# A nanobody against holo-[acyl-carrier-protein] synthase

A tyrosine projects from a helix of bacterial holo-[acyl-carrier-protein] synthase, amid hydrophobic side chains and charged arginines. The nanobody considered here, the binder, gathers several of its own residues around that ring.

Target sequence: MKGVGIDIISVKRIKDLIETYGERFLNRVFTENEIEYSKKIFNYAEAFAGRFAAKEAIIKVKGKMIPFKKIEILNMDDGKPYAKGFENINISISHEREFAVAIAIEMEYDEFVSKK

Starting binder: DVQLVESGGGLVQPGGSLRLSCVASGFLLRDEIVGWVRQAPGKGLEWVSDITVVSIPFYADSVKGRFAISRDNAKNTLYLQMNRLKPEDTAVYYCARHSIGTPPTNPGRIEIAGQGTQVTVSS

The predicted pose of the binder on its target:
Amino acid sequence: MKGVGIDIISVKRIKDLIETYGERFLNRVFTENEIEYSKKIFNYAEAFAGRFAAKEAIIKVKGKMIPFKKIEILNMDDGKPYAKGFENINISISHEREFAVAIAIEMEYDEFVSKK
Amino acid sequence: DVQLVESGGGLVQPGGSLRLSCVASGFLLRDEIVGWVRQAPGKGLEWVSDITVVSIPFYADSVKGRFAISRDNAKNTLYLQMNRLKPEDTAVYYCARHSIGTPPTNPGRIEIAGQGTQVTVSS
């Protein structure tokens, strides 16, 4: 089955939540690795907003509730984002000044791979 | 003009359940951090719960695990499901907006516009 999910989020709204709830918000939504990485980014609110959008996009693709912390968005050495433990889902994240957008595309699960 | 109308309060036995509603007009609930505060007789305001613009809920330790906040954006209505109620939950419950950039426990940042709804938990 192949699916797609997309999400858009205001960077300002994520920044406001970080300012209002601090670590309570961050620890509710993000893993320690995600927080550590995102805080090092100059425009950290964009980094968090992008990860939030990616988690939402994946949830939309899966069609079921998944705790945000169970969806870990990491970066390859070249900066490309991926979802750990969701290897059959390709993600892409983009930012436009005030917004972050993420798309998640679930690849057709190829049981043929498991036949080796 | 901004209005918040709370309802669903009542008298209930310990261990019982109630569902509070708050109908908002004059603004969209989805655009605000909204939640519930309560005032027990002779006491100050106590923060109970918020739901954020991204629909992530937060709870005071005293109600965590027993209360559930939710929002229906189509009806512009905020809900509080209260389970396993205790006598210490007795209070007037208010629907409120919270100002950005201030911790939810800061009472000076809570905007109350309704009359509240009475919840009484008694044997």

All structures and binding effects described here are predicted by computation, and none has been measured. Residues are numbered sequentially along each chain, without an antibody numbering scheme. Each mutant is made from the best design so far and compared with it, and only an improvement is carried forward.

## Around the target's Asp16 and Tyr21

The binder's Ile100, in CDR3, rests against the target's Asp16. What does I100T do?

Predicted binding stays about the same, so isoleucine remains. Thr100 also touches Asp16, which suggests that a strongly hydrophobic side chain is not essential here.

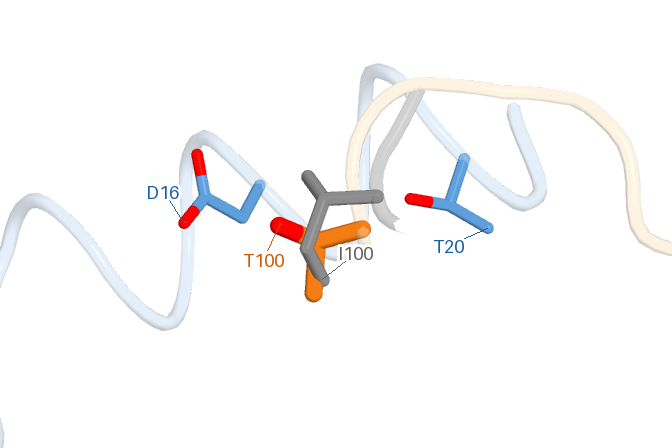
I100T beside the target's Asp16 and Thr20, with the old side chain in gray, the new one in orange and target residues in blue. Here and below, any dashes link polar atoms that lie close in one sampled model; the discussion ignores those that don't recur across predictions.

The binder's Val54, in CDR2, meets the target's Leu17 and Phe52. How does V54M fare?

It is predicted to weaken binding. The mutant cannot be placed reliably on the target, so its contacts are unknown. Methionine is still hydrophobic, but may be too long for the space valine occupies.

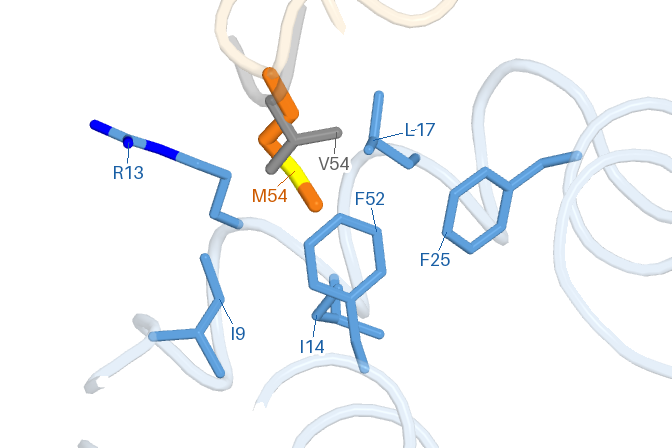
V54M among the target's Ile9, Arg13, Ile14, Leu17, Phe25 and Phe52.

The binder's Gly101 makes a backbone hydrogen bond with the target's Thr20. What follows from G101F?

Weaker binding is predicted, and no dependable complex emerges. The loop may need glycine's backbone freedom, or may lack room for a ring.

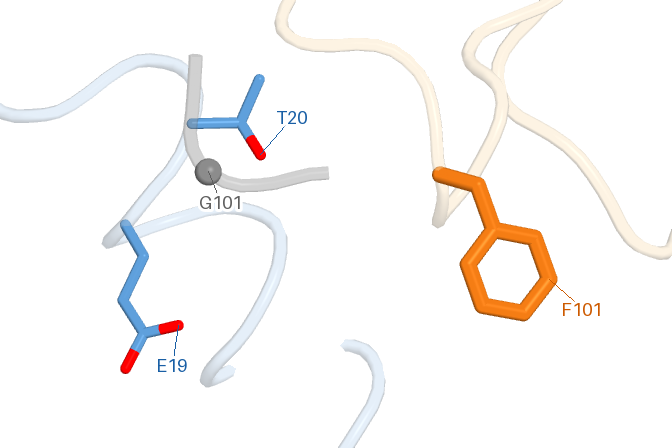
G101F laid onto the earlier design's pose, near the target's Glu19 and Thr20.

The binder's Phe58 lies against the target's Tyr21, Arg24 and Phe25. What happens with F58G?

Removing the ring is predicted to weaken binding, and the binder's position becomes uncertain. Glycine probably leaves a gap where phenylalanine covered the target's aromatic side chains.

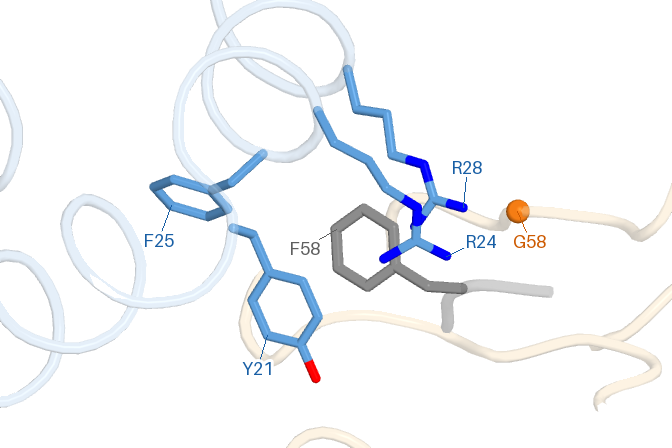
F58G with the target's Tyr21, Arg24, Phe25 and Arg28.

What does I100P do where the binder's Ile100 touches the target's Asp16?

This substitution is predicted to strengthen binding and is carried forward. Pro100 touches the same aspartate, so the contacts do not explain the gain. Proline restricts the backbone and may hold CDR3 in a shape that suits the target.

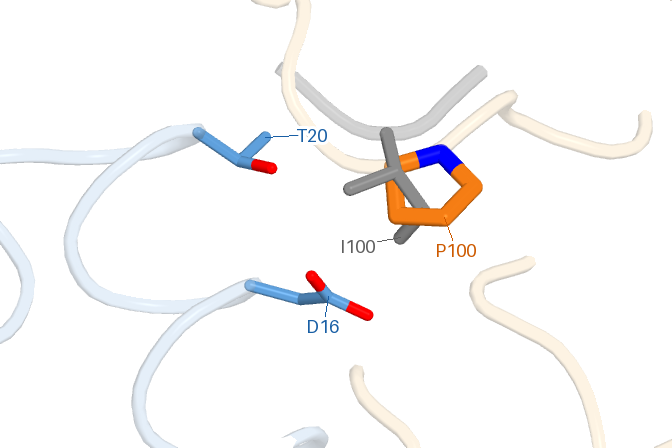
I100P next to the target's Asp16 and Thr20.

The binder's Thr52 sits against the target's Leu17 and Tyr21. How does T52L compare?

Predicted binding is much weaker, with no trustworthy placement of the binder. Although leucine matches these neighbours chemically, it is probably too large to fit beside them.

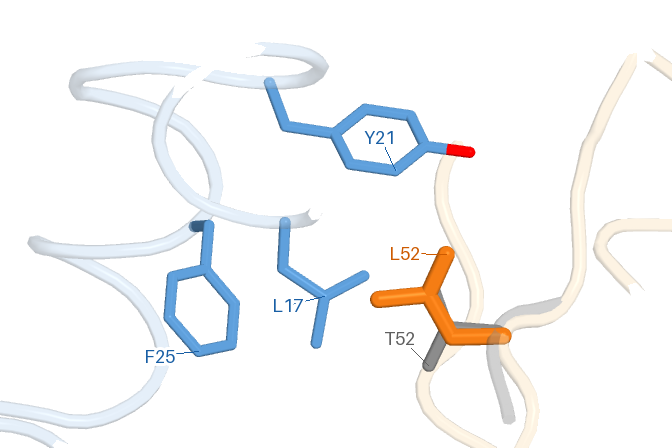
T52L laid onto the earlier design's pose, with the target's Leu17, Tyr21 and Phe25.

The binder's Pro100 now supplies the contact with the target's Asp16. What is the effect of P100L?

It is predicted to weaken binding greatly, and the modelled complex is unreliable. Leucine has neither proline's ring nor the branch next to the backbone found in isoleucine and threonine, so it may leave the loop less well ordered.

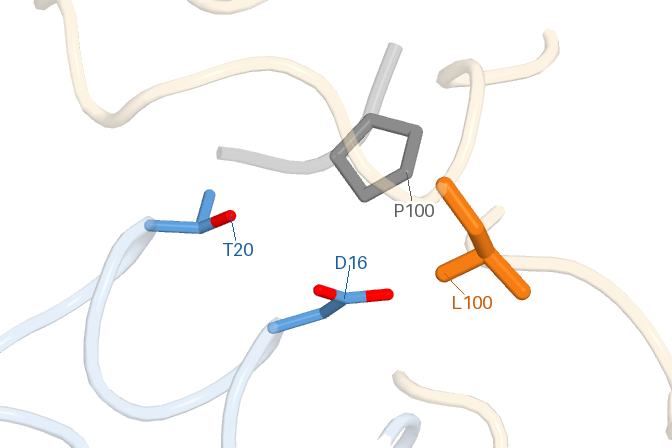
P100L near the target's Asp16 and Thr20.

## The target's Arg28 and hydrophobic patch

The binder's Pro57 forms a backbone hydrogen bond with the target's Arg28. What comes of P57T?

Stronger binding is predicted, and Thr57 joins Pro100 in the best design so far. The same hydrogen bond persists, leaving no new contact to account for the gain. Threonine favors extended backbones and may let this segment settle more comfortably.

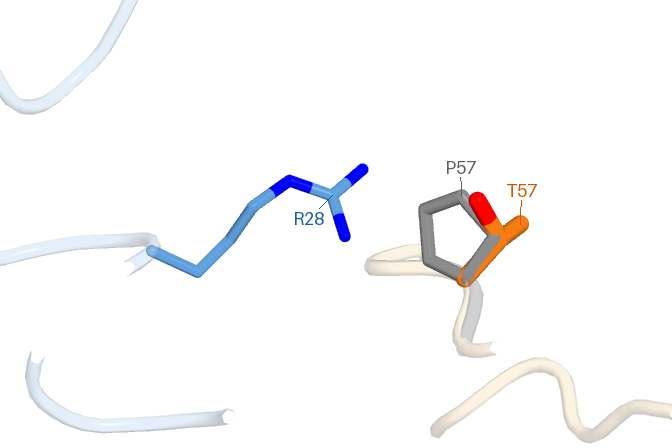
P57T beside the target's Arg28.

In this design, the binder's Val54 leans on the target's Phe52. What does V54W do?

Tryptophan is predicted to weaken binding sharply. It reaches the target's Ile9, Arg13, Leu17 and Phe52, and the binder's Ile56 also gains contact with Phe52. However, the binder's Thr52 loses the target's Leu17 and Tyr21, and its Val53 loses the target's Arg13. The large ring appears to prop its neighbours away from the surface, consistent with the size limit that methionine suggests.

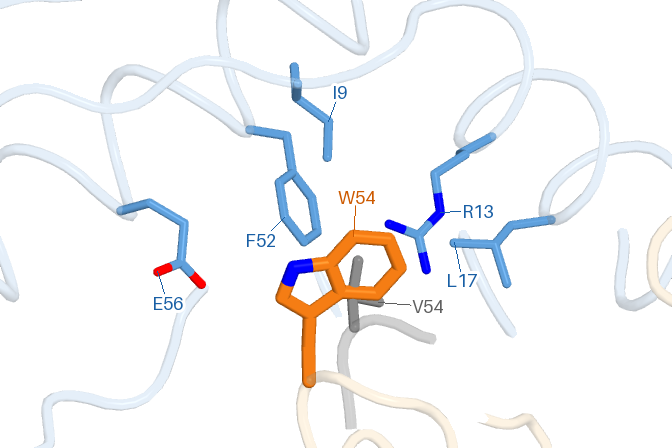
V54W among the target's Ile9, Arg13, Leu17, Phe52 and Glu56.

## Along the helix bearing Thr20 and Tyr21

The binder's Asp50 touches the target's Tyr21 and hydrogen-bonds to it. How does D50V turn out?

A large loss of binding is predicted, and the mutant has no well-defined position on the target. Valine's side chain cannot accept a hydrogen bond, so it probably deprives the tyrosine hydroxyl of its partner.

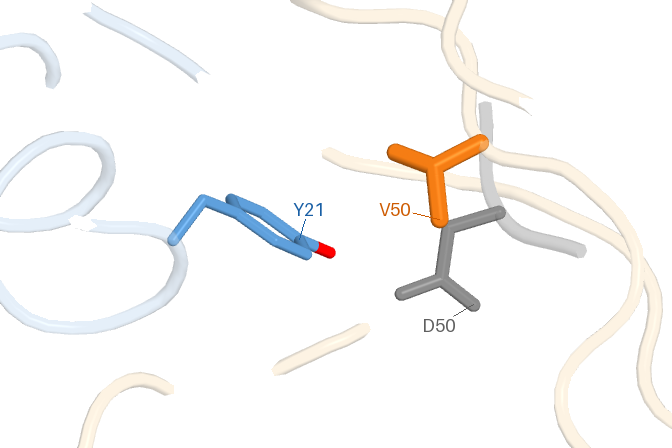
D50V facing the target's Tyr21.

What happens when G101N replaces the binder's Gly101, with its backbone hydrogen bond to the target's Thr20?

Binding is predicted to become much weaker. Asn101 makes no lasting contact with the target. The binder's Pro100 also leaves the target's Asp16, and its Trp47 leaves the target's Arg24. Since both asparagine and phenylalanine do poorly, the loop probably depends on having no side chain here.

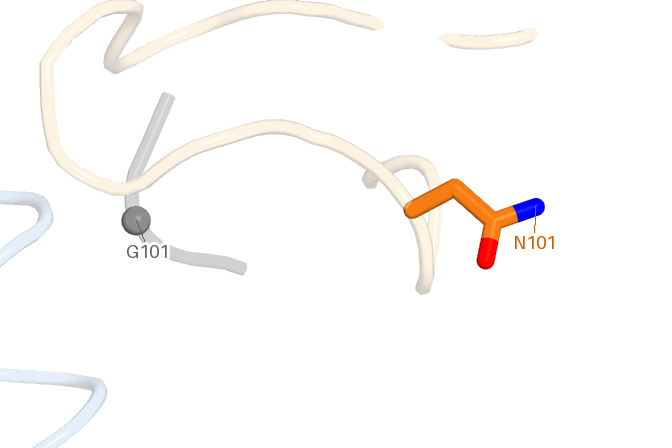
G101N with the old binder laid onto the new pose and no target residue close enough to be drawn.

With the binder's Pro100 resting on the target's Asp16, what does P100T change?

The substitution is predicted to weaken binding, although Thr100 keeps the Asp16 contact. This agrees with the earlier comparisons, in which threonine matches isoleucine and proline surpasses it. Backbone restraint remains a plausible reason.

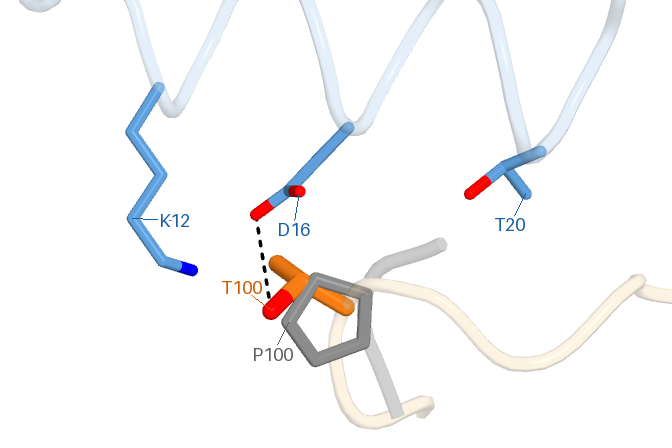
P100T with the target's Lys12, Asp16 and Thr20.

G101P puts proline where the binder's Gly101 forms its backbone hydrogen bond to the target's Thr20. What is the result?

Predicted binding falls steeply, and no credible bound arrangement is found. Proline lacks a backbone NH and cannot adopt many of the conformations open to glycine. It probably distorts the stretch of loop that meets Thr20.

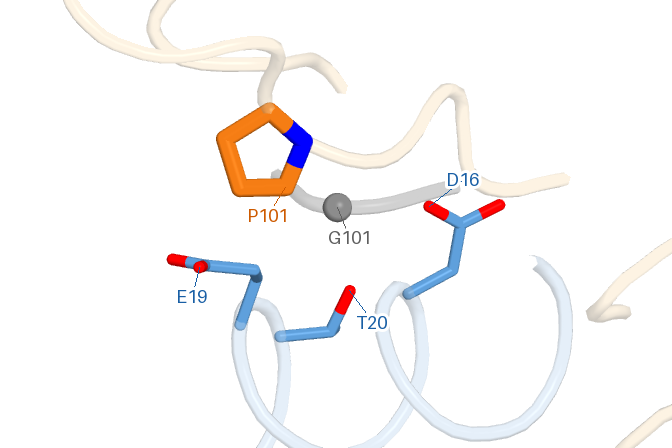
G101P near the target's Asp16, Glu19 and Thr20.

## The flanking arginines

The binder's Thr105 has no consistent contact with the target. What does T105E do?

It is predicted to strengthen binding and is kept. Glu105 forms a salt bridge with the target's Arg24, which now touches the binder's Pro104 in place of its Trp47. The new charge pair is the likely source of the gain.

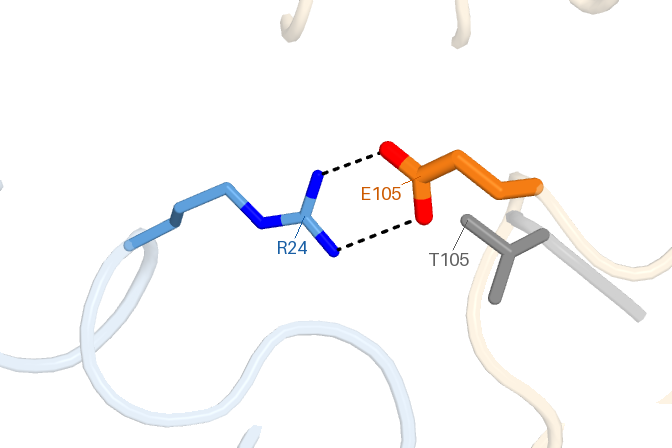
T105E beside the target's Arg24.

The binder's Val53 lies against the target's Arg13. How does V53Q compare?

Binding is predicted to be essentially unchanged, and valine stays. Gln53 touches the same arginine, suggesting that this position has room for a longer, polar side chain but draws no benefit from it.

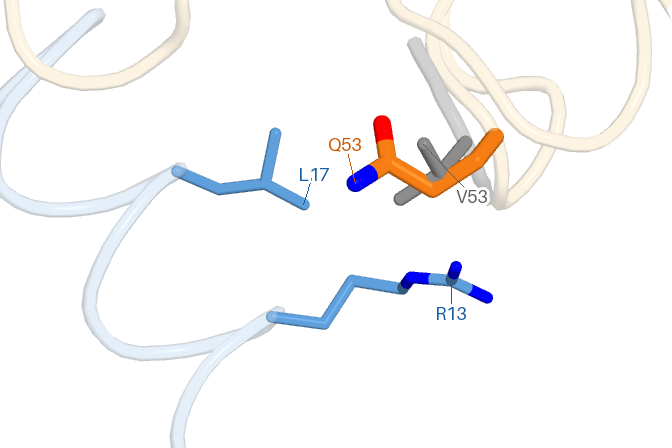
V53Q with the target's Arg13 and Leu17.

## The aromatic centre

The binder's Phe58 now contacts the target's Tyr21, Arg24, Phe25 and Arg28. What follows from F58L?

Leucine is predicted to weaken binding severely. It loses Phe25 while keeping the other partners. The binder's Thr52 and Pro104 also lose the target's Tyr21, and its Gly101 loses the hydrogen bond to the target's Thr20. New contacts from the binder's Ile56 and His98, to the target's Val29 and Tyr21 respectively, apparently do not compensate. The flat ring may help seat the whole interface.

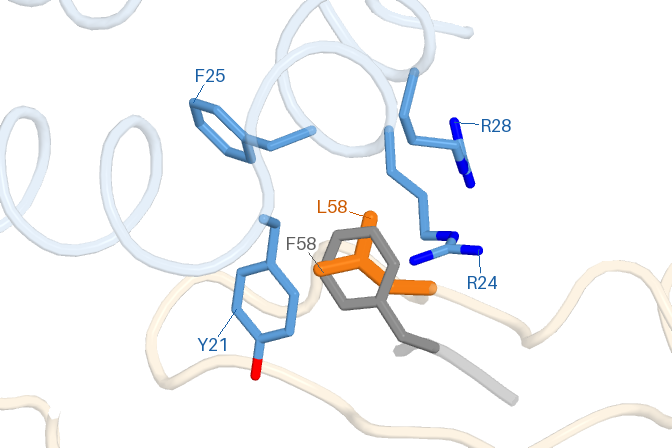
F58L among the target's Tyr21, Arg24, Phe25 and Arg28.

What is the effect of T52M, where the binder's Thr52 meets the target's Leu17 and Tyr21?

Far weaker binding is predicted. Met52 keeps Leu17 but loses Tyr21, and the binder shifts. Its Pro104 gains the target's Thr20, but its Asp31 loses a salt bridge with the target's Arg13, and its Val53 and Val54 part from the target's Arg13 and Phe52 respectively. As with leucine, excess bulk is the likely cause.

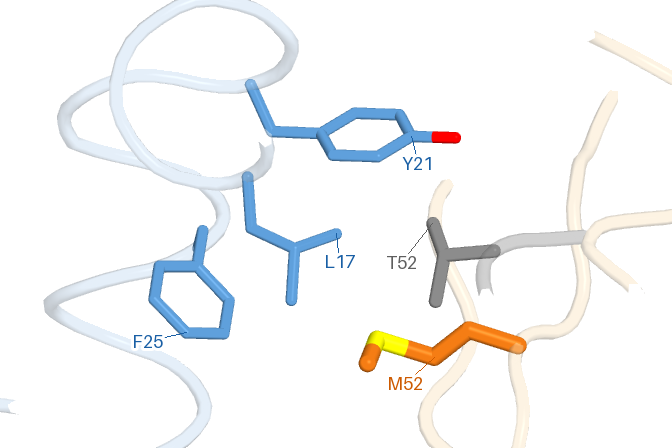
T52M with the target's Leu17, Tyr21 and Phe25.

F58Y adds a hydroxyl to the binder's Phe58, which sits among the target's Tyr21, Arg24, Phe25 and Arg28. How does it fare?

The addition is predicted to weaken binding greatly, and the complex is too uncertain to show its contacts. The hydroxyl may crowd the site or be buried without a partner. Together with glycine and leucine, this points to a need for phenylalanine's particular shape and nonpolar tip.

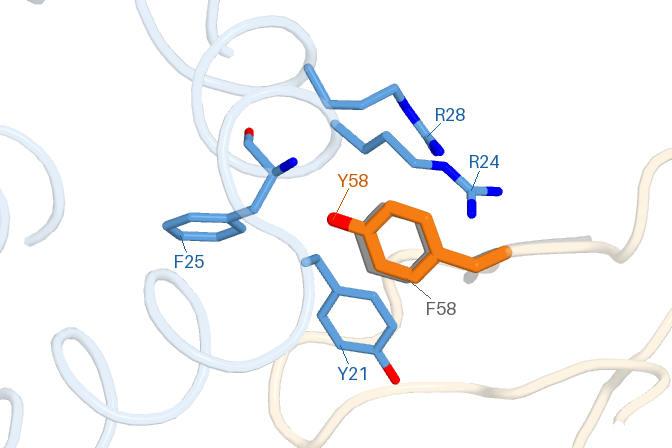
F58Y beside the target's Tyr21, Arg24, Phe25 and Arg28.

## The whole interface

The best design overall carries P57T/I100P/T105E. It is predicted to bind far more strongly than the starting binder, and its interface is modelled with confidence.

Its sequence: DVQLVESGGGLVQPGGSLRLSCVASGFLLRDEIVGWVRQAPGKGLEWVSDITVVSITFYADSVKGRFAISRDNAKNTLYLQMNRLKPEDTAVYYCARHSPGTPPENPGRIEIAGQGTQVTVSS

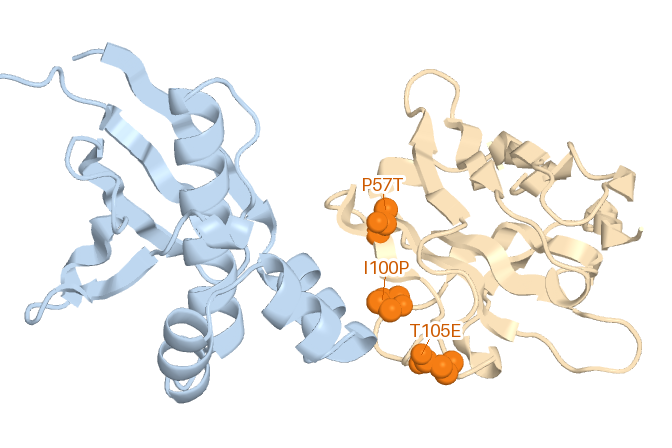
The whole complex, with the target in pale blue, the binder in pale orange and the P57T/I100P/T105E side chains as orange spheres.

The predictions favor a binder that fits closely around the target's Tyr21, with Asp50 supplying a hydrogen bond and Phe58 an aromatic ring that also reaches the target's Phe25. Beside them, the binder's compact Thr52 and Val54 cover the target's Leu17 and Phe52. The binder's Ile56 adds hydrophobic contact and its Asp31 pairs with the target's Arg13, though neither is varied here.

Toward the edges, the predictions favor the binder's Thr57 at the backbone bond to the target's Arg28, a rigid Pro100 followed by Gly101 along the target's helix, and an acidic Glu105 opposite the target's Arg24. Binder position 53 accepts either valine or glutamine. The changes to avoid in the binder, on these predictions, are enlarging position 52 or 54, removing the hydrogen-bond acceptor at 50, putting leucine at 100, and replacing Phe58 or Gly101.